A nanobody against an exonuclease domain-containing protein from Bdellovibrionota

Target, an exonuclease domain-containing protein from Bdellovibrionota: MKYLSFDIEATGLAENDYLIEFGMVPFCSETGEIAHHLEKNWYVKCPSFEELKPRLDKWVIDHNKELIDKAHNEGEELNQFKILLETYLNDPEVTEYFQKTERNKIVLFGKSLNAIDLPFMNRDLGWNFMREHFHHQVLDLSSVVMSMCDMKLLPDSCQSGSGLMKHFKMGDVAHTALADAVNTADLYLKVMKSAKKS

Starting nanobody, numbered like the target straight along the chain: EVQLVESGGGLVQAGGSLRLSCAASGRTAIVEVMGWFRQAPGKERTFVARIELVEGNTYYADSVKGRFTISRDNAKNTVYLQMNSLKPEDTAIYYCAAALDFKYLENAQYWGQGTQVTVSS

This is the structural model for those sequences.
Amino acid sequence: MKYLSFDIEATGLAENDYLIEFGMVPFCSETGEIAHHLEKNWYVKCPSFEELKPRLDKWVIDHNKELIDKAHNEGEELNQFKILLETYLNDPEVTEYFQKTERNKIVLFGKSLNAIDLPFMNRDLGWNFMREHFHHQVLDLSSVVMSMCDMKLLPDSCQSGSGLMKHFKMGDVAHTALADAVNTADLYLKVMKSAKKS
Amino acid sequence: EVQLVESGGGLVQAGGSLRLSCAASGRTAIVEVMGWFRQAPGKERTFVARIELVEGNTYYADSVKGRFTISRDNAKNTVYLQMNSLKPEDTAIYYCAAALDFKYLENAQYWGQGTQVTVSS
């Protein structure tokens, strides 16, 4: 089965926070291959770091200044980001990969999508855009891992993202939303491989 | 669900010490970070301290560095805030928070009811 792995970065998770980075990569669960030739990453424009700083989380201030600066200075205006994403989703290479049609829409994949990523996507792209391009069902790694823990195929410590990363020894924190989208797809493939060996 | 219960608040003289506890119950294995915020009357809630539950990394607000220490007891699913050299400015309701993503503790999914700390001069 083919999925579009994606991840976002934001200034925070409040209603008035900004989407600042979007990264994605298609992958196939049957072959275990990540389609790097179809990967994309965009920055989305936000206010300056100094304007945002009074409302930012301490961790974000200490670790994401450069990301916020890049999004502010080089990020796409939101309307332009939407156009770029729609152009990608309609690109013949992408539509052939997914066999995308009016009746066969792209399945989104990620981690904690309901709590983090989908609120931004629905707010910033809108309901009609989301229904036009994406399947109503998503594959969420957090839900997959929860089921695996219930079946005793993974230890309970894997239920957090940090715990899952540690279990599979997935190294350093990524620097881009694209790198996180790739890592999440790779984690899913490792979880599936682990389940098949049981 | 995750439930958070704070304890250990009270009245203390300036220069004194107090230890806050936050006991987590329910589906605690999904939590990546826990921490403390405080809210003085008429002011916005502000960050105090946080601890990442897997890696153990700690972060502090500048106003409390060197005076406050956050720690955890994994066996009890409990996070502690040791508050030393307390000042009248530390008077606030202290809230425990737990988040599913370590980057966004200020947008935590789970909050306690708060415990009052009052520092008299």

The structures and the outcomes below are all computed; nothing here has been measured, so every effect on binding is a prediction.

The first round makes R27Q/K103G. In the starting design, R27 in CDR1 rests against the target's M146, while K103 in CDR3 forms a salt bridge with the target's E9 and lies against its W59. The pair is predicted to be severely damaging, and the starting design remains the baseline. The model gives no reliable placement for the variant, so there are no new contacts to read. Glycine has neither charge nor side chain, which probably costs the contacts with E9 and W59.

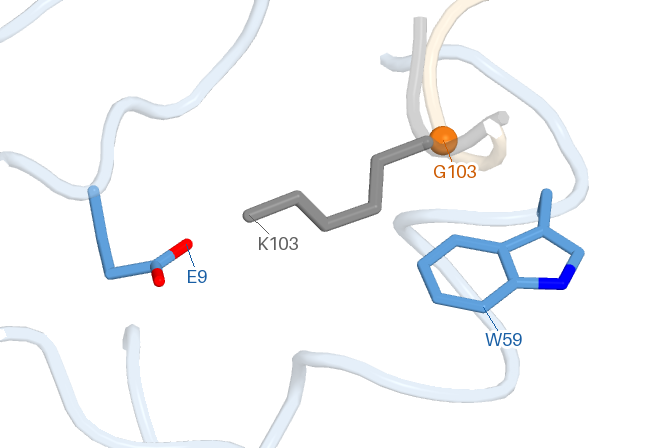
Close-up of K103G beside the target's E9 and W59, with the old side chain gray, the new one orange and the target's residues blue. The close-ups each come from a single predicted structure, whose polar contacts are dashed; the description keeps to bonds found in a majority of the models.

Next comes V54I/Y59K/N107E. V54 and Y59 are both in CDR2, the first against the target's S162 and K166, the second against its W59 and H63. N107, in CDR3, hydrogen-bonds through its side chain to the backbone of the target's L13. By the model, this triple is far less likely to bind, and the baseline stands. Again no trustworthy pose emerges. One possible factor is that K59 brings a positive charge near the target's K58.

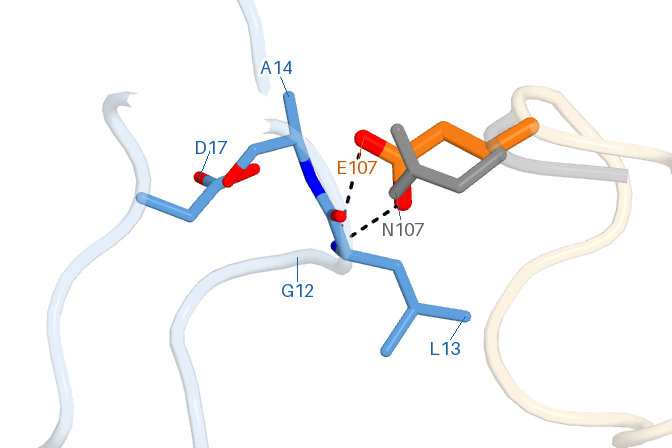
Close-up of N107E with the target's G12, L13, A14 and D17.

The third round changes only CDR1, with R27Y/A29S/E32L. R27 touches the target's M146. A29 sits against D156 and Q159 and pairs backbone to backbone with S160. E32 hydrogen-bonds to S162 and to the backbone of G161 and S162. The modelled interaction becomes much weaker, so none of the three is kept. The pose is too uncertain to interpret, but leucine cannot make the hydrogen bonds that E32 makes, and that loss likely contributes.

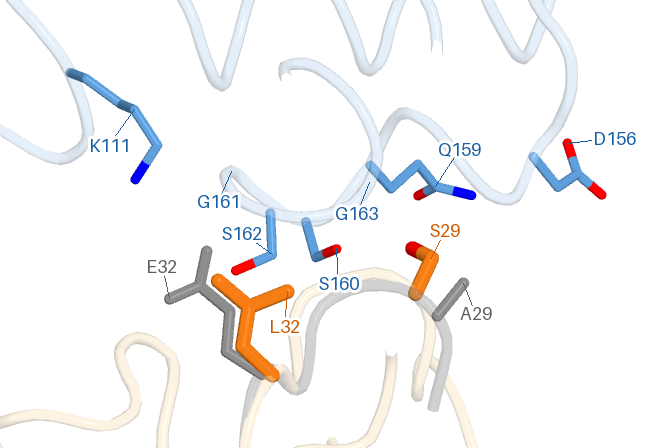
A29S and E32L laid onto the earlier design's pose, with the target's K111, D156, Q159, S160, G161, S162 and G163.

A29V/R50Q/F102H follows. A29 has the contacts just described, and both R50 in CDR2 and F102 in CDR3 lie against the target's W59. The combination is predicted to be damaging, though less drastically than the earlier ones, and the baseline is unchanged. The new contacts cannot be read with confidence. Histidine is more polar than phenylalanine and may suit the tryptophan less well, but the round cannot separate the three edits.

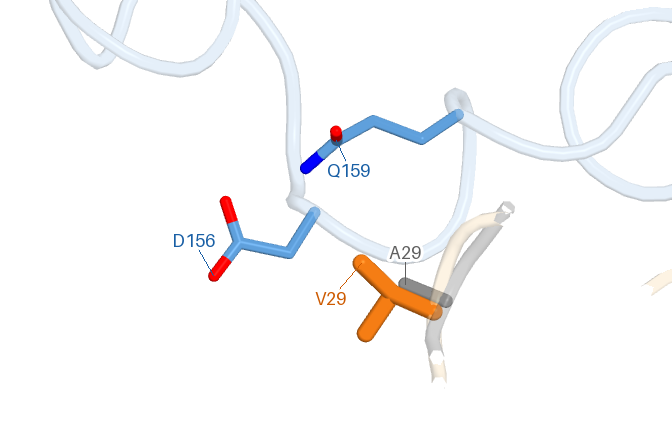
Close-up of A29V with the target's D156 and Q159.

In Y59D/L105I, the tyrosine again starts against the target's W59 and H63, while L105 in CDR3 makes only slight contact with D57. The model calls this pair tolerated: about as likely to bind as before, so the baseline is kept. D59 forms a salt bridge with the target's K58, but the binder's own D62 loses the one it had there, and D59 also sits close to the target's D62, another acid. I105 gains a backbone hydrogen bond to D57. The new attraction probably just offsets what is given up.

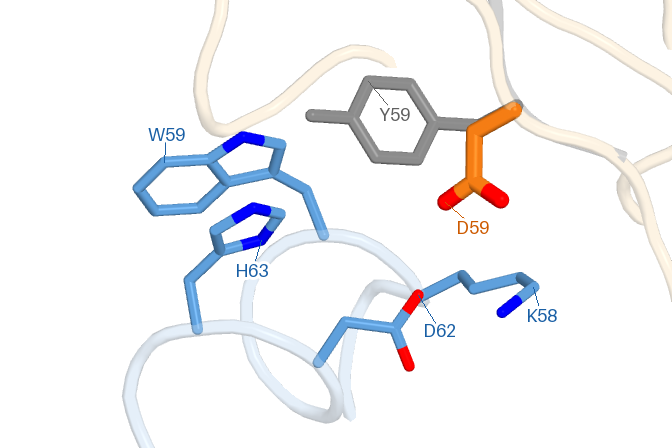
Close-up of Y59D with the target's K58, W59, D62 and H63.

D101F/E106A alters two acidic residues in CDR3. D101 touches the target's I116; E106 makes a backbone hydrogen bond to D57 but holds its negative charge close to that same aspartate. The double edit is predicted to be advantageous, and both changes enter the baseline. F101 now reaches L13, S112, A115 and I116, and A106 keeps the backbone bond without the charge. Some contacts fade elsewhere: R27 with M146, A29 with Q159, and N107's hydrogen bond to L13. Greater hydrophobic contact and relief of the charge clash could both help, but their shares are unknown.

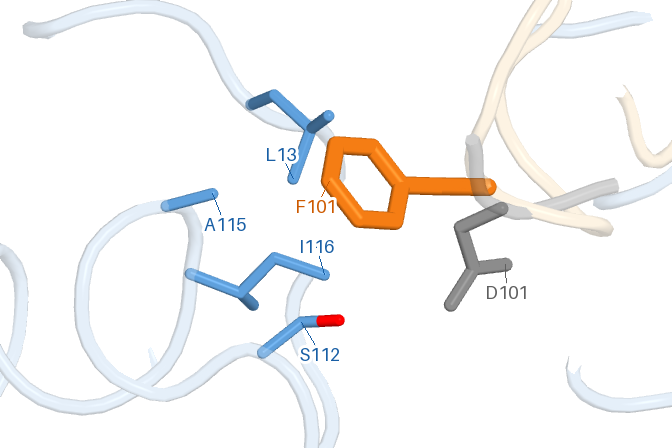
Close-up of D101F with the target's L13, S112, A115 and I116.

A29Q/L105K is tried on this new baseline, where A29 touches the target's D156 and pairs with the backbone of S160, and L105 offers a backbone hydrogen bond to D57. The modelled interaction gets much weaker, and both edits are dropped. No dependable pose shows what replaces the old contacts. Glutamine is far bulkier than alanine, so crowding at position 29 is a plausible cause.

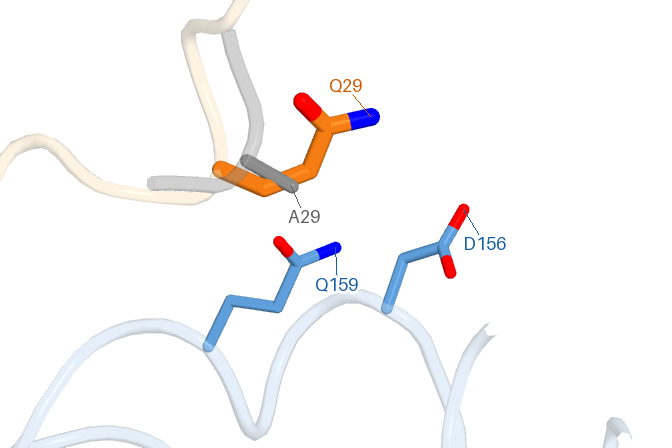
Close-up of A29Q with the target's D156 and Q159.

F102Y/K103R/N107R stays within CDR3. F102 lies against the target's W59, K103 bridges to E9 and also touches W59, and N107 rests on L13. By the model this variant is much less likely to bind, and the baseline holds. Yet the listed contacts are all preserved: Y102 on W59, R103 with E9 and W59, R107 on L13. The contacts do not explain the drop.

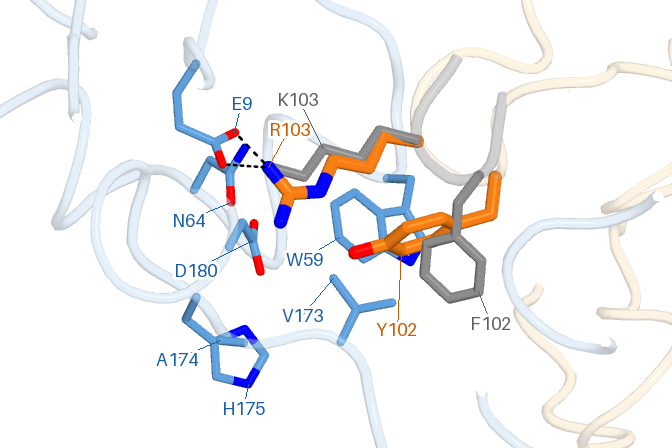
Close-up of F102Y and K103R with the target's E9, W59, N64, V173, A174, H175 and D180.

With Y59E/A106R, the tyrosine starts against the target's W59 and H63, and A106 contributes its backbone hydrogen bond to D57. The pair is predicted to be advantageous and becomes part of the baseline. R106 keeps that backbone bond, while its side chain hydrogen-bonds to the backbone of P54 and L56 and lies along R55 and D57. E59 hydrogen-bonds to H63 and to the backbone of W59, despite sitting near the acidic D62. R50 also gains a salt bridge with D57, while A29, E32 and F101 each lose a contact. A positive charge at 106 plausibly suits the acidic D57, though the gain belongs to the pair.

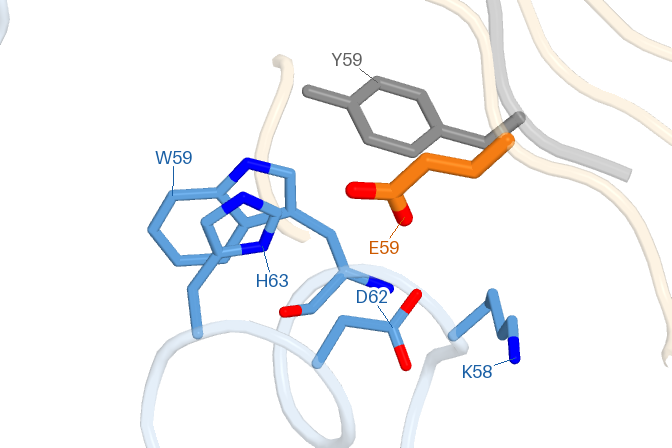
Close-up of Y59E with the target's K58, W59, D62 and H63.

I30V/E59I/F102L touches three sites. I30 in CDR1 sits on the target's Q159, E59 has the polar contacts just gained, and F102 lies against W59 and V173. The model finds the triple more likely to bind, and all three edits are carried forward. V30 still meets Q159, I59 now lies against K58 and W59, and L102 has only a slight contact with W59. The binder's D62 gives up its salt bridge with K58. Isoleucine removes the like charge near the target's D62, which may outweigh the lost hydrogen bonds.

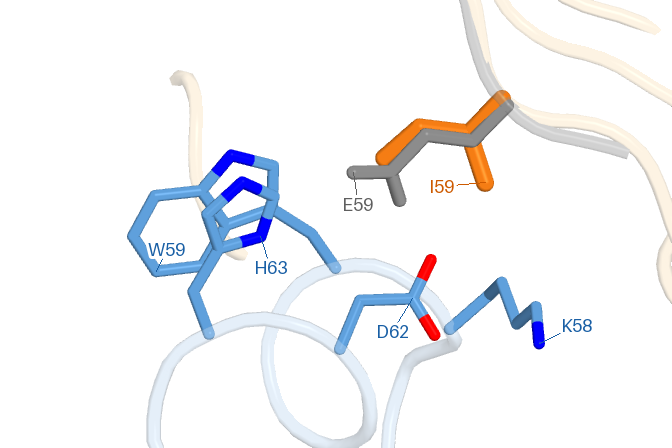
Close-up of E59I with the target's K58, W59, D62 and H63.

The edits A29D/E52S/Y104T come next. A29 touches D156 and Q159 and pairs with S160; E52 in CDR2 makes a glancing contact with W59; Y104 in CDR3 hydrogen-bonds through its side chain to the backbone of A10 and covers G12, L13 and V60. The prediction is severe damage, and the baseline is retained. The pose cannot be trusted. D29 would place a negative charge near the target's D156, a likely penalty, and threonine is much smaller than tyrosine.

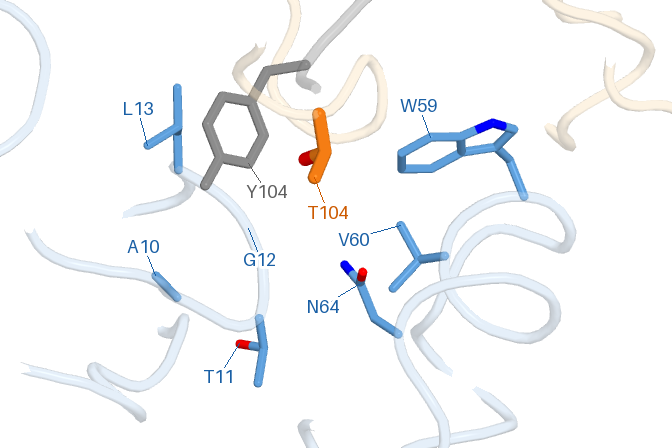
Close-up of Y104T with the target's A10, T11, G12, L13, W59, V60 and N64.

F101L/L105V pairs two hydrophobic swaps in CDR3. F101 spans L13, S112, A115 and I116, and L105 holds its backbone hydrogen bond to D57. The modelled interaction weakens greatly, so the baseline stays. V105 keeps the backbone bond, but L101 reaches only L13 and I116. R50 loses its salt bridge with D57 and N107 its hydrogen bond to L13, while the binder's D62 regains its bridge to K58. Leucine's smaller, non-aromatic side chain probably covers this patch less fully.

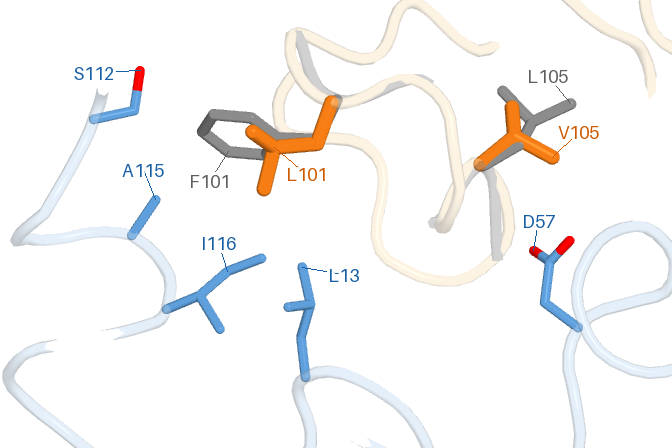
Close-up of F101L and L105V with the target's L13, D57, S112, A115 and I116.

A29V/R106L revisits two familiar positions. A29 has its contacts with D156, Q159 and S160; R106 hydrogen-bonds to the backbone of P54, R55 and L56 and lies against R55 and D57. Together the edits are predicted to be strongly damaging and are not kept. V29 still touches D156 and Q159 but loses the backbone pairing with S160. L106 keeps its own backbone bond to D57 and little else. Leucine has no charge or hydrogen-bonding group in its side chain, which likely accounts for part of the loss.

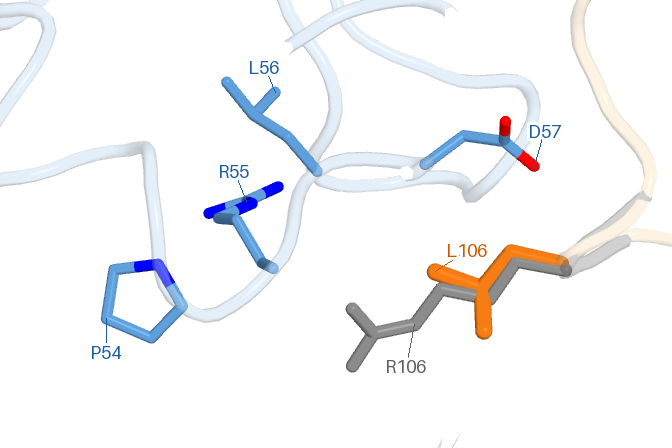
Close-up of R106L with the target's P54, R55, L56 and D57.

In E32Q/Y104A/R106Y, E32 hydrogen-bonds to S162, Y104 to the backbone of A10, and R106 to the backbone of P54, R55 and L56. The triple makes binding far less likely by the model, and the baseline is untouched. Without a credible pose, the new contacts stay unknown. Alanine cannot replace the tyrosine's hydrogen bond or its bulk, and that is probably one part of the problem.

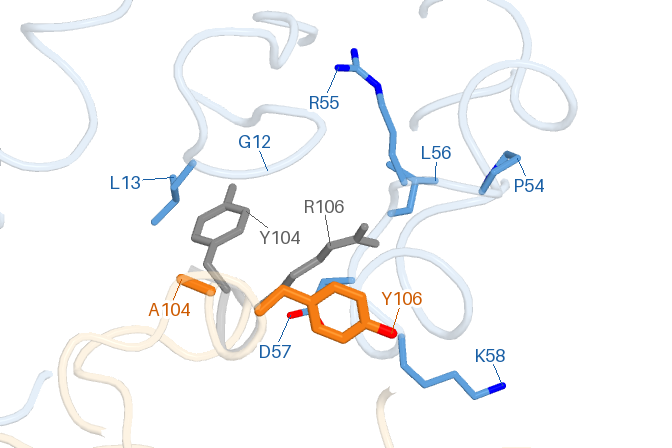
Close-up of Y104A and R106Y with the target's G12, L13, P54, R55, L56, D57 and K58.

F101L/L105Y brings leucine back to 101, where the phenylalanine covers L13, S112, A115 and I116, and places tyrosine at 105, whose backbone bonds to D57. A large predicted loss follows, and the baseline survives. Y105 preserves the backbone bond, whereas L101 touches only I116. The reduced hydrophobic cover at 101 is again the likeliest visible reason, though Y105 may contribute.

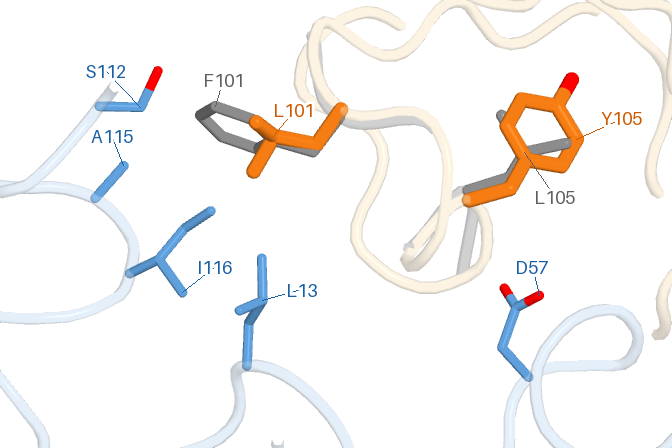
Close-up of F101L and L105Y with the target's L13, D57, S112, A115 and I116.

R27N/R50H replaces two arginines. R27 now hydrogen-bonds to the target's Q159, and R50 forms a salt bridge with D57 while lying against W59. The change is predicted to be damaging, plainly but not drastically, and neither edit is adopted. N27 has only a slight contact with Q159, and H50 keeps W59 but not the salt bridge. The binder's D62 bridges to K58 again and L102 sits more fully on W59, apparently without making up the difference. Histidine carries positive charge less reliably than arginine, which fits the lost bridge.

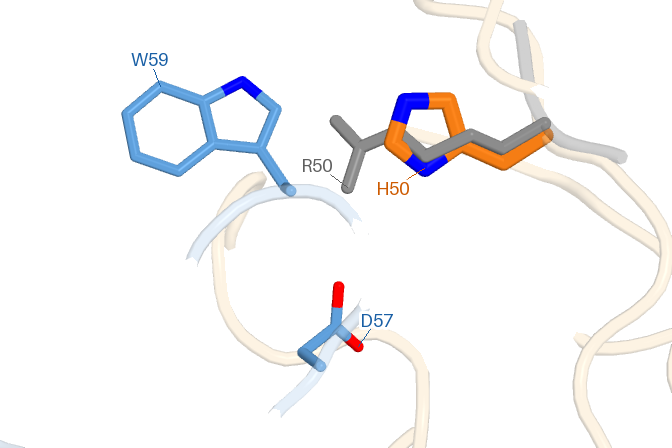
Close-up of R50H with the target's D57 and W59.

The overall best is therefore the design completed by I30V/E59I/F102L. It differs from the start by I30V/Y59I/D101F/F102L/E106R and is predicted to be far more likely to bind: EVQLVESGGGLVQAGGSLRLSCAASGRTAVVEVMGWFRQAPGKERTFVARIELVEGNTIYADSVKGRFTISRDNAKNTVYLQMNSLKPEDTAIYYCAAALFLKYLRNAQYWGQGTQVTVSS

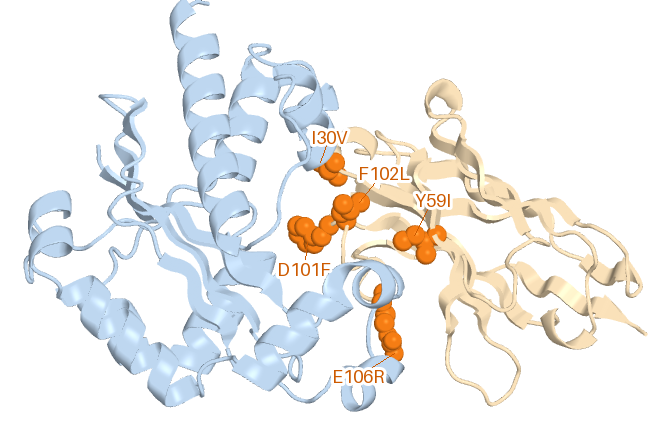
The whole final complex, with the target pale blue, the binder pale orange and the side chains that differ from the start shown as orange spheres.

The predictions favor a binder that matches a mixed surface. Around L13, S112, A115 and I116, position 101 wants a large aromatic such as phenylalanine; both rounds with leucine there do much worse, though each also changes 105. Near D57, position 106 favors arginine, and alanine also appears in an improved design, while the glutamate is best replaced. R50 adds a second positive charge there. K103 answers E9, and even arginine in its place falls in a losing round. At 59, facing K58, W59 and D62, the best design carries isoleucine, but acidic residues are not ruled out.

Position 29 is best left as a small alanine: serine, valine, glutamine and aspartate all appear in weaker variants, always with other edits. E32, Y104 and N107 supply side-chain hydrogen bonds that are worth keeping, and no replacement tried at them does well. What to avoid is acid beside D57 or D156, and trimming the side chains at 101 and 104. Since every round combines edits, these remain leanings to test one change at a time.